# Antibody Fv mutations against a HEAT repeat protein

The target was a HEAT repeat domain-containing protein from a marine sediment metagenome.

Target sequence: MAENKDVEGLIGVLIHNKNKHIVKRAIFALGEIKDKKAVEPLIEVGLKSGLITIRSAAIRALGDIGSNEAVKPLTMLMNDEKEKLNVREEISEVLGKIASEEVVTSLIAALG

Starting Fv, with heavy (HC) and light (LC) chains each numbered sequentially: VH: EVQLQQSGAELVKAGASVKLSCPASGLTFNYYSYHWVKQRPEQGLEWIGRIGVADGDTKFDPKFQGKATITADTSSNTAYLQLSSLTSEDTAVYYCARSRGYVFDYWGQGTTLTVSS VL: DIQMTQSSSSFSVSLGDRVTITCKATEDIDDILAWYQQKPGSAPRLLISGASNLETGVPSRFSGSGSGKDYTLSITSLQTEDVATYYCQQDYTDTVTFGGGTKLEIK

Predicted starting complex, target first:
């Protein structure tokens, strides 16, 4: 409820703030809130960051949100030979997490 | 796909004002910031300022305080640069750019402004 | 404000050369540093972010390095299409500044 304005503020931090530690904390908070409004900015700013710590934080946050919107961008980054190996491995784990949550959600709906 | 399609060349008299436009297409306009960069003939790049669209927050290089105004219109997904009290020193190419964090990943093609006496 | 200095305004280069362009900041900018390529009549193109991260579509002969105040753009095996002006840029203090540019010319 009050989280909608907080989400917009955190997205603003992700896009505008130049302190990488503050940006990283905002990314973690966005992942915890799980508001899908954060998915596009996390892809466009977080995943494409030149700073490895910010890219890793964004990958994790996208996994925590669990939106299928992230699957294609994460897959593209996982297959990018220029990306660091440990980041590509982290993406693989996150993609598995998103897929598993989709299965659980489908099972819950079927039992309901 | 993101595209920044700047307005066409301008010829304006000294002392007047001009408003340059930068319509953006593609991703969510409201989340991002848009910057303006000046390049005089045969010179380097000079950052003018930026606007964060979501909160309307602006920042300018001190050299452009009072000279430049940056606005955004979310109904048309367009960023604007207004320059006042034009002089020959304002003759330049003006680029708009979208920032991704601290980097400019998409640039418009530039608008040539010529200030005549 | 943080000033960015590129020590050379131009280089005369030959195809196949290894070229190193330097950029020095007046303060530590914590790798919040980008490199751009600009060809005559065109907008700048982002090459490198975070001092060393090659952007999508940038040839692997480009590389970035450095930290703190001192940063370097390197081009190995220079190609004809690499003839351009190169700018460094910081945004550590939320006031963007560019280096003065380094122009490569084929001799």
């Amino acid at each position: 409820m009050a989280e909608n304005k907080d989400v917009e503020g955190l997205i603003g931090v992700l896009i505008h703030n130049k302190n990488k530690h503050i940006v990283k904390r905002a990314i973690f908070a966005l992942g915890e809130i799980k508001d899908k409004k954060a998915v596009e900015p996390l892809i466009e700013v977080g995943l494409k960051s030149g700073l490895i710590t910010i890219r890793s934080a964004a990958i994790r946050a996208l996994g925590d949100i669990g939106s299928n919107e992230a699957v294609k961008p994460l897959t593209m980054l996982m297959n990018d030979e220029k990306e660091k190996l440990n980041v590509r491995e982290e993406i693989s784990e996150v993609l598995g997490k998103i897929a598993s949550e989709e299965v659980v959600t489908s099972l819950i709906a079927a039992l309901g | 796909e993101v595209q920044l399609q700047q307005s066409g060349a301008e010829l304006v008299k000294a002392g007047a004002s001009v408003k340059l436009s930068c319509p953006a297409s593609g991703l969510t306009f409201n989340y991002y910031s848009y910057h303006w960069v000046k390049q005089r003939p045969e010179q380097g790049l000079e950052w003018i300022g930026r606007i964060g669209v979501a909160d309307g927050d602006t920042k300018f290089d001190p050299k452009f305080q009072g000279k430049a105004t940056i606005t955004a219109d979310t109904s048309s997904n367009t960023a604007y640069l207004q320059l006042s009290s034009l002089t020959s020193e304002d003759t330049a190419v003006y680029y708009c750019a979208r920032s991704r964090g601290y980097v400019f990943d998409y640039w418009g093609q530039g608008t040539t402004l010529t200030v005549s006496s | 404000d943080i000033q960015m200095t590129q020590s050379s305004s131009s280089f005369s280069v030959s195809l196949g050369d290894r070229v190193t362009i330097t950029c020095k900041a007046t303060e530590d900018i914590d790798d919040i540093l980008a490199w751009y390529q600009q060809k005559p009549g065109s907008a700048p193109r982002l090459l490198i972010s975070g001092a060393s991260n090659l952007e999508t579509g940038v040839p692997s002969r480009f590389s970035g390095s450095g930290s703190g105040k001192d940063y370097t753009l390197s081009i190995t095996s220079l190609q004809t299409e690499d003839v351009a002006t190169y700018y460094c840029q910081q945004d550590y203090t939320d006031t963007v500044t560019f280096g003065g540019g380094t122009k490569l010319e084929i001799k």

All structures and binding effects described here are model predictions, not experimental findings.

## HC G to I at position 52 and Y to F at position 102

HC G52 grazed target H16, and HC Y102 lay against target K18 and L51. (Residues without a chain label are the target's throughout.) With both mutations introduced, binding was predicted to improve, and this became the best design so far.

HC I52 rested against H16, HC F102 kept L51, and HC Y31 gained a hydrogen bond to the K37 backbone. Added nonpolar contact may have helped, though neither mutation was tested alone.

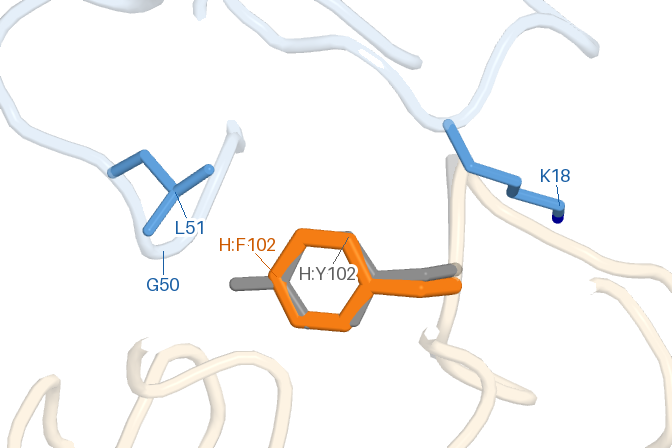
HC Y to F at position 102 near K18, G50 and L51, with the old side chain gray, the new one orange and target residues blue. Dashes in these pictures mark polar contacts in a single prediction; a bond that most other predictions lack is treated as absent in the text.

## HC I to D at position 52; LC S to V at position 49 and D to W at position 91

HC I52 contacted H16, LC S49 brushed G50, and LC D91 formed a salt bridge with K18. The best design so far was predicted to remain much the better binder.

The mutant could not be placed reliably on the target. Losing both a nonpolar contact and a charge pair was a plausible cause.

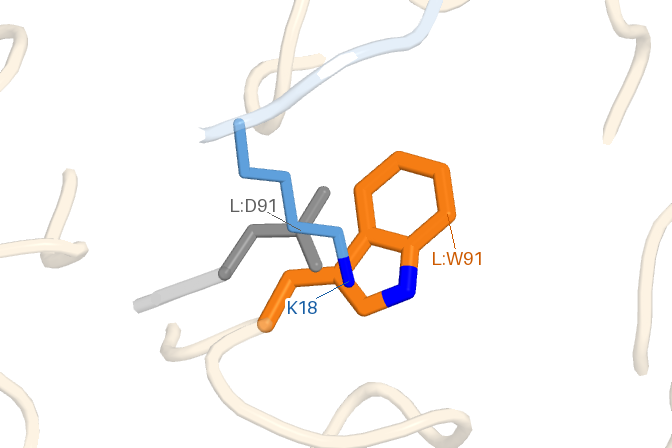
LC D to W at position 91 near K18.

## HC Y to M at position 31; LC G to L at position 50 and L to A at position 54

HC Y31 covered I11, I15, E40 and P41 and hydrogen-bonded to H16 and K37. LC G50 skimmed G50 and L51, while LC L54 met K82. Binding was expected to decrease sharply.

No dependable binding geometry emerged. Methionine lacks tyrosine's ring and hydroxyl, and leucine may have crowded the space at LC G50.

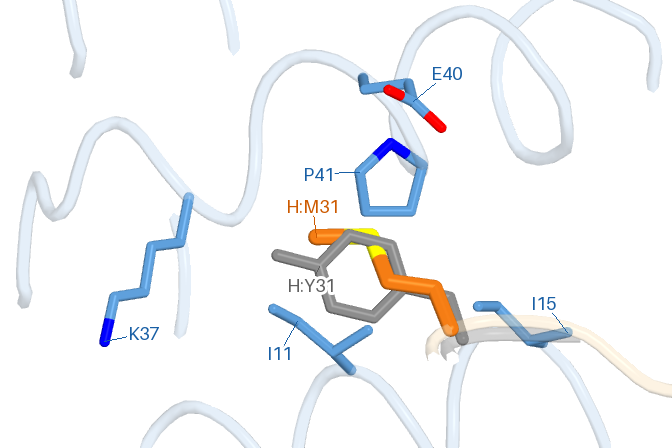
HC Y to M at position 31 near I11, I15, K37, E40 and P41.

## HC L to F at position 27 and Y to W at position 31; LC D to L at position 94

HC L27 lay along E40 and E44, HC Y31 covered the I15 patch, and LC D94 touched K18. Predicted engagement of the target waned.

HC W31 reached E8 but lost the K37 hydrogen bond, HC F27 only grazed E40, and LC L94 left K18. The extra bulk apparently failed to replace the lost polar contacts.

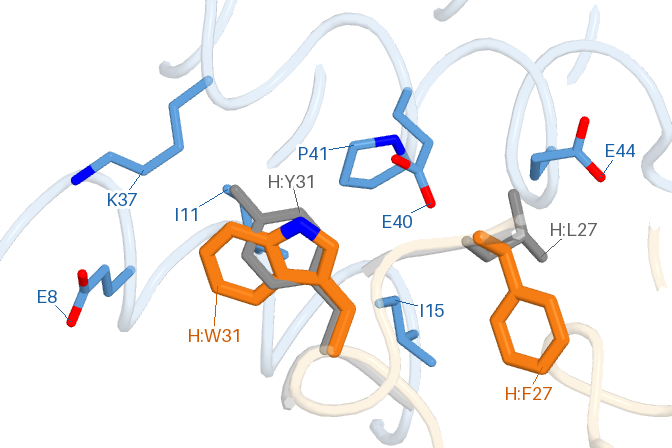
HC L to F at position 27 and Y to W at position 31 near E8, I11, I15, K37, E40, P41 and E44.

## HC T to N at position 28 and R to D at position 100

HC T28 hydrogen-bonded to E40, while HC R100 lay across E44, V45 and K48 and bonded to the K48 backbone. The mutant probably bound far worse, according to the prediction.

Its position on the target was uncertain. Aspartate would shorten the reach toward K48 and put a negative charge near E44.

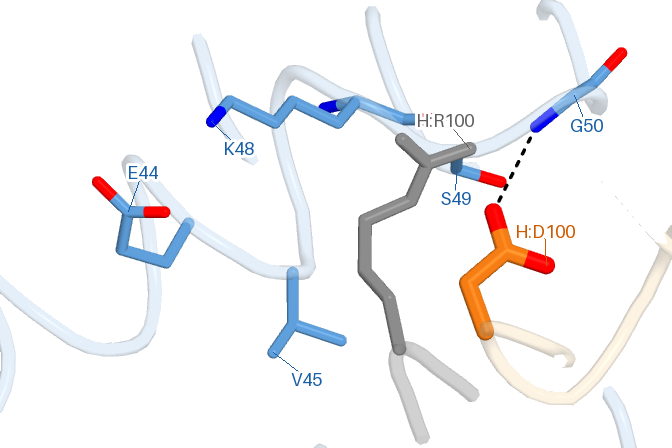
HC R to D at position 100 near E44, V45, K48, S49 and G50.

## LC Y to K at position 92

LC Y92 made only glancing contact with K18. With lysine introduced, binding was predicted to improve, and the mutant became the best design so far.

LC K92 was just as peripheral, so the contacts did not explain the gain.

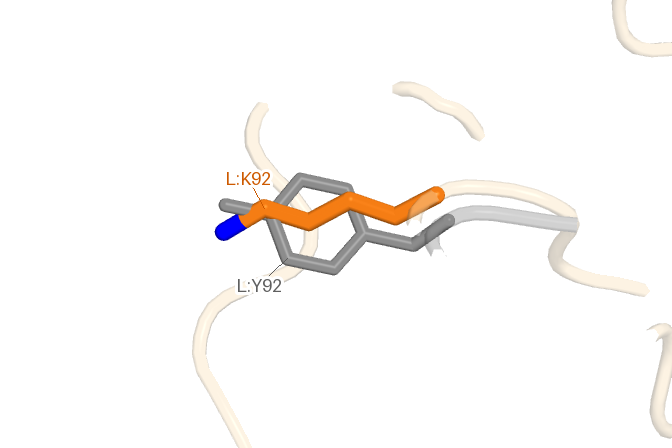
LC Y to K at position 92, with no target residue close enough to draw.

## HC L to V at position 27 and I to V at position 52

HC L27 touched E40 and E44, and HC I52 touched H16. The best design so far was predicted to outperform this mutant by a wide margin.

HC V52 kept H16, but HC V27 lost E44 and scarcely reached E40, and HC F102 lost K18. The shorter side chains may have loosened the fit.

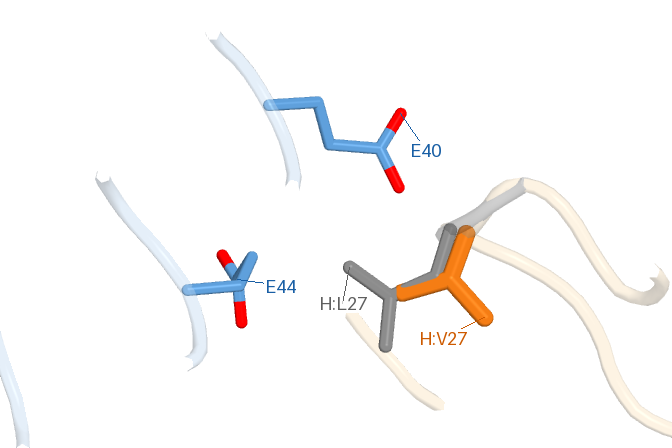
HC L to V at position 27 near E40 and E44.

## LC D to Y at position 94

LC D94 sat against K18. Binding was expected to decrease relative to the best design so far.

LC Y94 kept that contact and added a hydrogen bond to the K18 backbone, while HC F102 lost K18. A negative charge beside this lysine may have been worth more than the new bond.

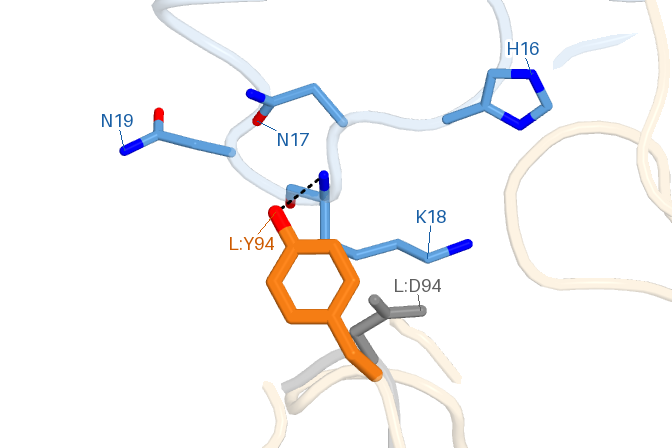
LC D to Y at position 94 near H16, N17, K18 and N19.

## HC Y to R at position 31, R to N at position 100 and G to Y at position 101

HC Y31 covered the I15 patch, HC R100 spanned E44 and K48, and the HC G101 backbone bonded to K18. Modelled engagement fell steeply.

HC R31 paired with E8, and HC Y101 reached I15, K18, V23 and L51. However, HC N100 lost K48, HC L27 lost E44, and HC T28 lost its E40 bonds. The new contacts seemed to come at the expense of established ones.

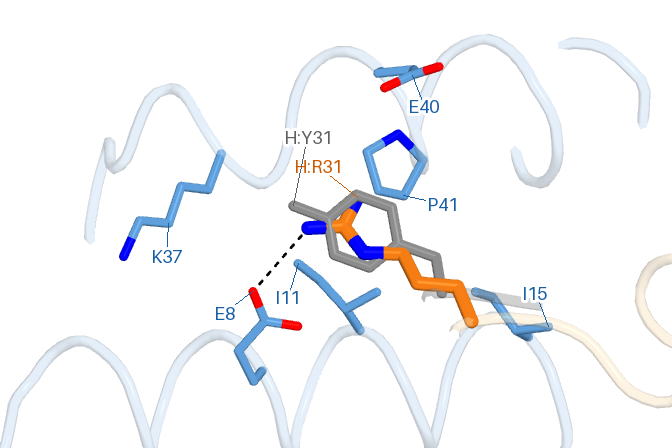
HC Y to R at position 31 near E8, I11, I15, K37, E40 and P41.

## HC Y to W at position 31 and G to F at position 101

HC Y31 bonded to H16 and K37, and HC G101 to K18. The mutant was predicted to bind far worse.

HC W31 again lost the K37 bond. HC F101 reached I15, K18, V23 and L51 but gave up its K18 hydrogen bond. As with tyrosine here, HC L27 lost E44, suggesting that a ring at HC position 101 disturbed the wider fit, though position 31 changed both times too.

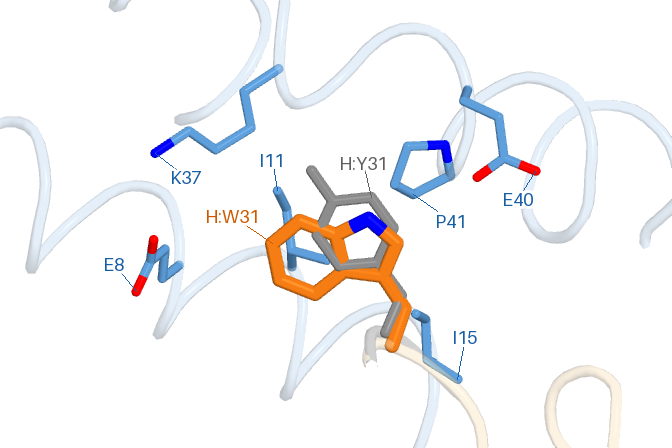
HC Y to W at position 31 near E8, I11, I15, K37, E40 and P41.

## HC Y to E at position 106; LC N to Q at position 53

HC Y106 brushed K48, while LC N53 touched G50 and hydrogen-bonded to R55. With these mutations, predicted binding stayed about the same, and neither was kept.

HC E106 made no lasting contact, and LC Q53 preserved both interactions. Either amide appeared to suit R55.

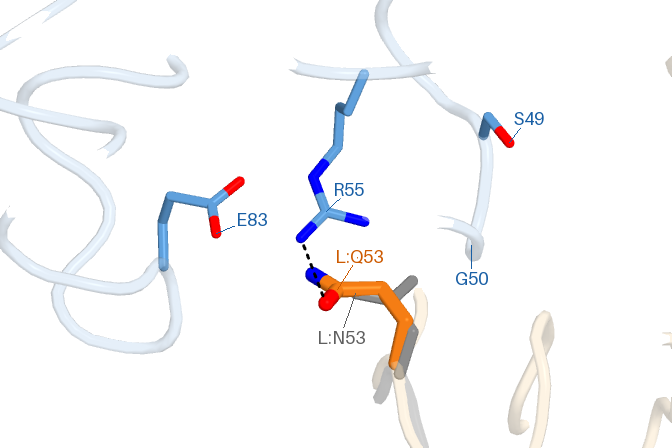
LC N to Q at position 53 near S49, G50, R55 and E83.

## HC T to I at position 28; LC S to G at position 49 and L to A at position 54

HC T28 bonded to E40, LC S49 skimmed G50, and LC L54 rested on K82. The best design so far remained the better predicted binder.

LC G49 still skimmed G50, but HC I28 lost the E40 bonds, LC A54 hardly reached K82, and HC Y31 lost its K37 bond. These losses probably added up.

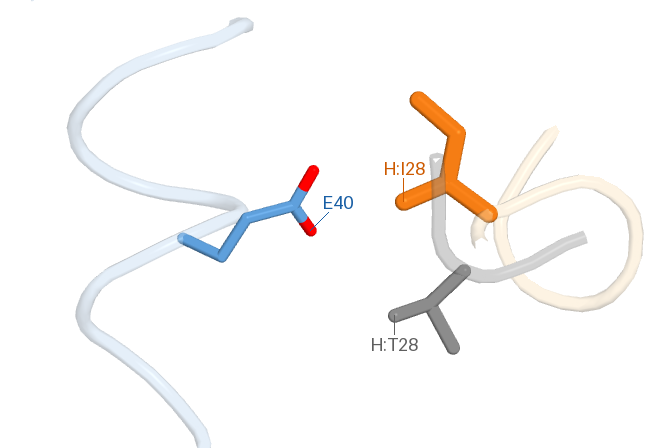
HC T to I at position 28 near E40.

## HC T to S at position 28 and F to L at position 102; LC K to Y at position 92

HC T28 bonded to E40, HC F102 contacted K18, L51 and I54, and LC K92 grazed K18. Binding was expected to decrease greatly.

HC S28 preserved both E40 bonds, but HC L102 retained only K18. Losing the ring's nonpolar contacts likely hurt, as did reversing the earlier gain at LC position 92.

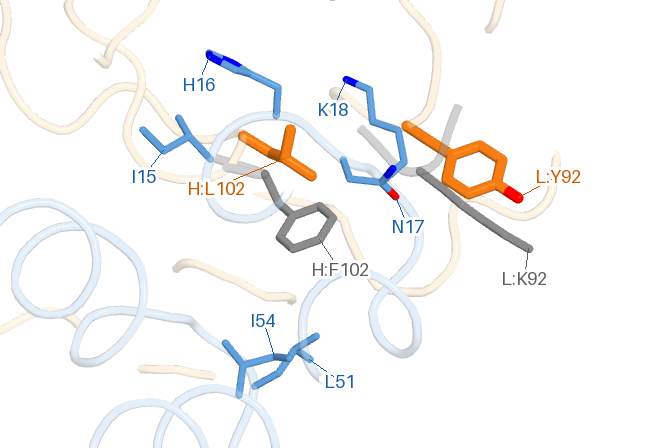
HC F to L at position 102 and LC K to Y at position 92, shown with I15, H16, N17, K18, L51 and I54.

## HC T to Q at position 28, Y to R at position 31 and I to R at position 52

HC T28 held E40, HC Y31 the I15 patch, and HC I52 H16. Computed engagement dropped heavily.

The binder shifted, none of the new residues held a stable contact, and HC L27 and HC R100 lost E44. Three long polar side chains may have been too much to accommodate together.

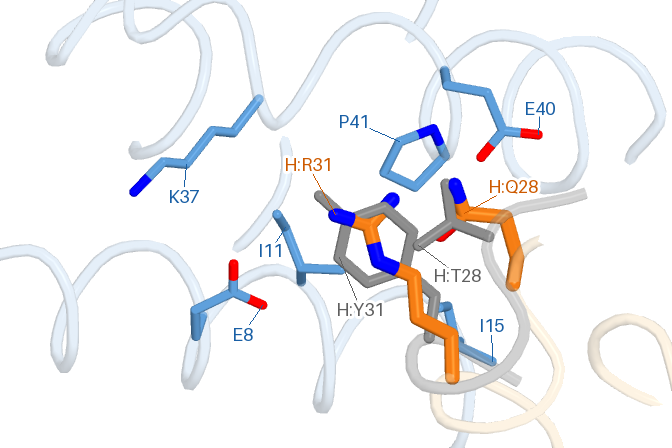
HC T to Q at position 28 and Y to R at position 31, shown with E8, I11, I15, K37, E40 and P41.

## HC L to N at position 27, Y to F at position 32 and R to T at position 100

HC L27 touched E40 and E44, HC Y32 touched I15 and V45 and hydrogen-bonded to E40, and HC R100 spanned E44 and K48. In the model, the mutant probably bound far worse.

HC N27 only grazed E40, HC F32 contacted just E44, and HC T100 just V45. Losing the hydrogen bonds to both E40 and K48 was a likely cause.

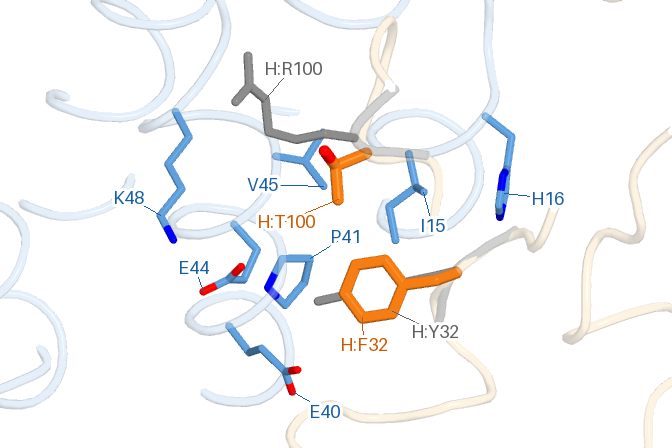
HC Y to F at position 32 and R to T at position 100 near I15, H16, E40, P41, E44, V45 and K48.

## HC Y to R at position 31, D to N at position 55 and D to A at position 105

HC Y31 covered the I15 patch and E40, HC D55 had no consistent contact, and HC D105 sat near the like-charged E44. With all three mutations, binding was predicted to improve, giving a new best design so far.

HC R31 formed a salt bridge with E40 and kept I15, P41 and the H16 and K37 bonds. Neither HC N55 nor HC A105 settled against the target, but HC Y106 now bonded to E44, while HC T28 lost its E40 bonds. Better charge matching probably helped. Arginine at HC position 31 had also appeared in two much poorer mutants, so its effect may have depended on the accompanying mutations.

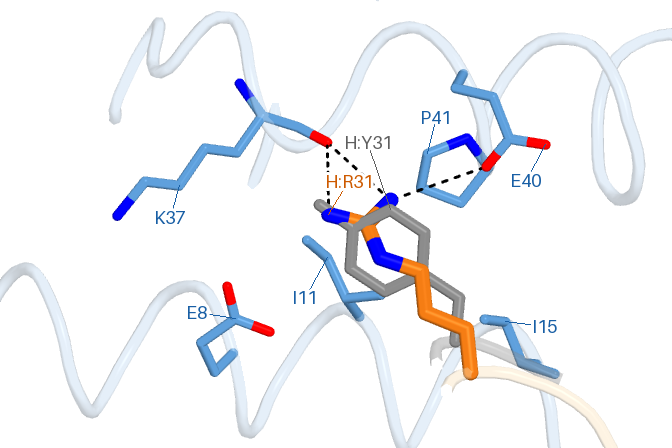
HC Y to R at position 31 near E8, I11, I15, K37, E40 and P41.

## HC Y to F at position 32

HC Y32 touched I15 and E44 and hydrogen-bonded to E40. The best design so far was predicted to stay ahead of this mutant.

HC F32 kept I15 and E44 but lost the bond, and HC R31 moved from K37 and P41 toward E8. Since only a hydroxyl was removed, its bond to E40 probably mattered.

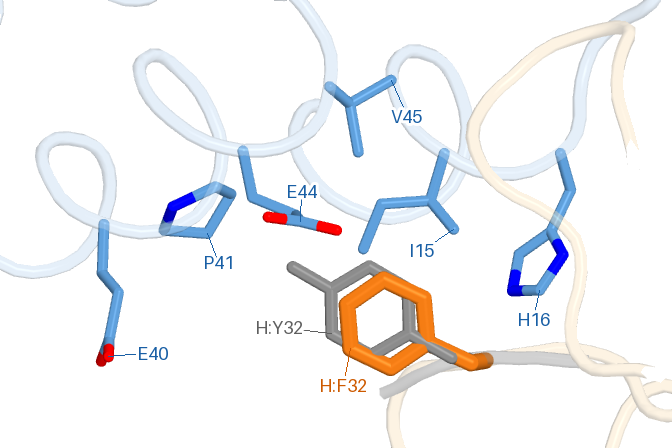
HC Y to F at position 32 near I15, H16, E40, P41, E44 and V45.

## LC I to L at position 32

LC I32 lightly touched K18 and L51. Binding was expected to stay about level, and the mutation was not kept.

LC L32 made the same faint contacts. Although some HC contacts rearranged, this peripheral position seemed to tolerate either isomer.

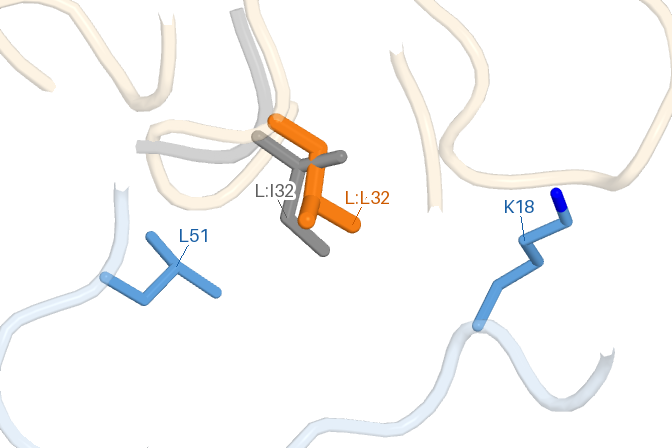
LC I to L at position 32 near K18 and L51.

## The final design and what the target favors

The best design overall carried HC R31, I52, N55, F102 and A105 together with LC K92, and was predicted to bind far better than the starting Fv.

Final sequence: VH: EVQLQQSGAELVKAGASVKLSCPASGLTFNRYSYHWVKQRPEQGLEWIGRIIVANGDTKFDPKFQGKATITADTSSNTAYLQLSSLTSEDTAVYYCARSRGFVFAYWGQGTTLTVSS VL: DIQMTQSSSSFSVSLGDRVTITCKATEDIDDILAWYQQKPGSAPRLLISGASNLETGVPSRFSGSGSGKDYTLSITSLQTEDVATYYCQQDKTDTVTFGGGTKLEIK

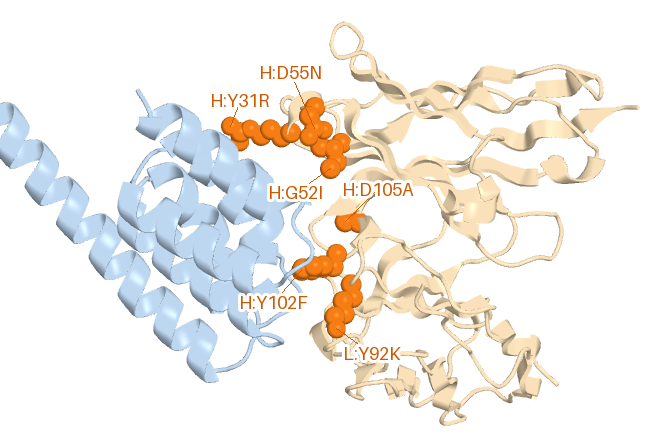
The final complex, with the target pale blue, the binder pale orange and side chains that differ from the start as orange spheres.

The predictions favored positive charges and hydrogen-bond donors facing E40 and E44: arginine at HC positions 31 and 98, tyrosine at HC positions 32 and 106, and a neutral residue at HC position 105. HC R100 supplied the reach to the K48 backbone, and every mutant that replaced it fared far worse.

Around K18 and K20, they favored acidic partners at LC positions 30, 91 and 94. Nonpolar contact came from HC I52 against H16, HC F102 against L51 and LC L54 against K82, while an amide at LC position 53 suited R55. Lysine was preferred to tyrosine at LC position 92 for no evident structural reason.

Single mutations argued against removing the HC Y32 hydroxyl or replacing LC D94 with tyrosine. Less certainly, because they came in combinations, the predictions also disfavored rings at HC position 101, tryptophan at HC position 31, and replacing HC L27 or HC I52.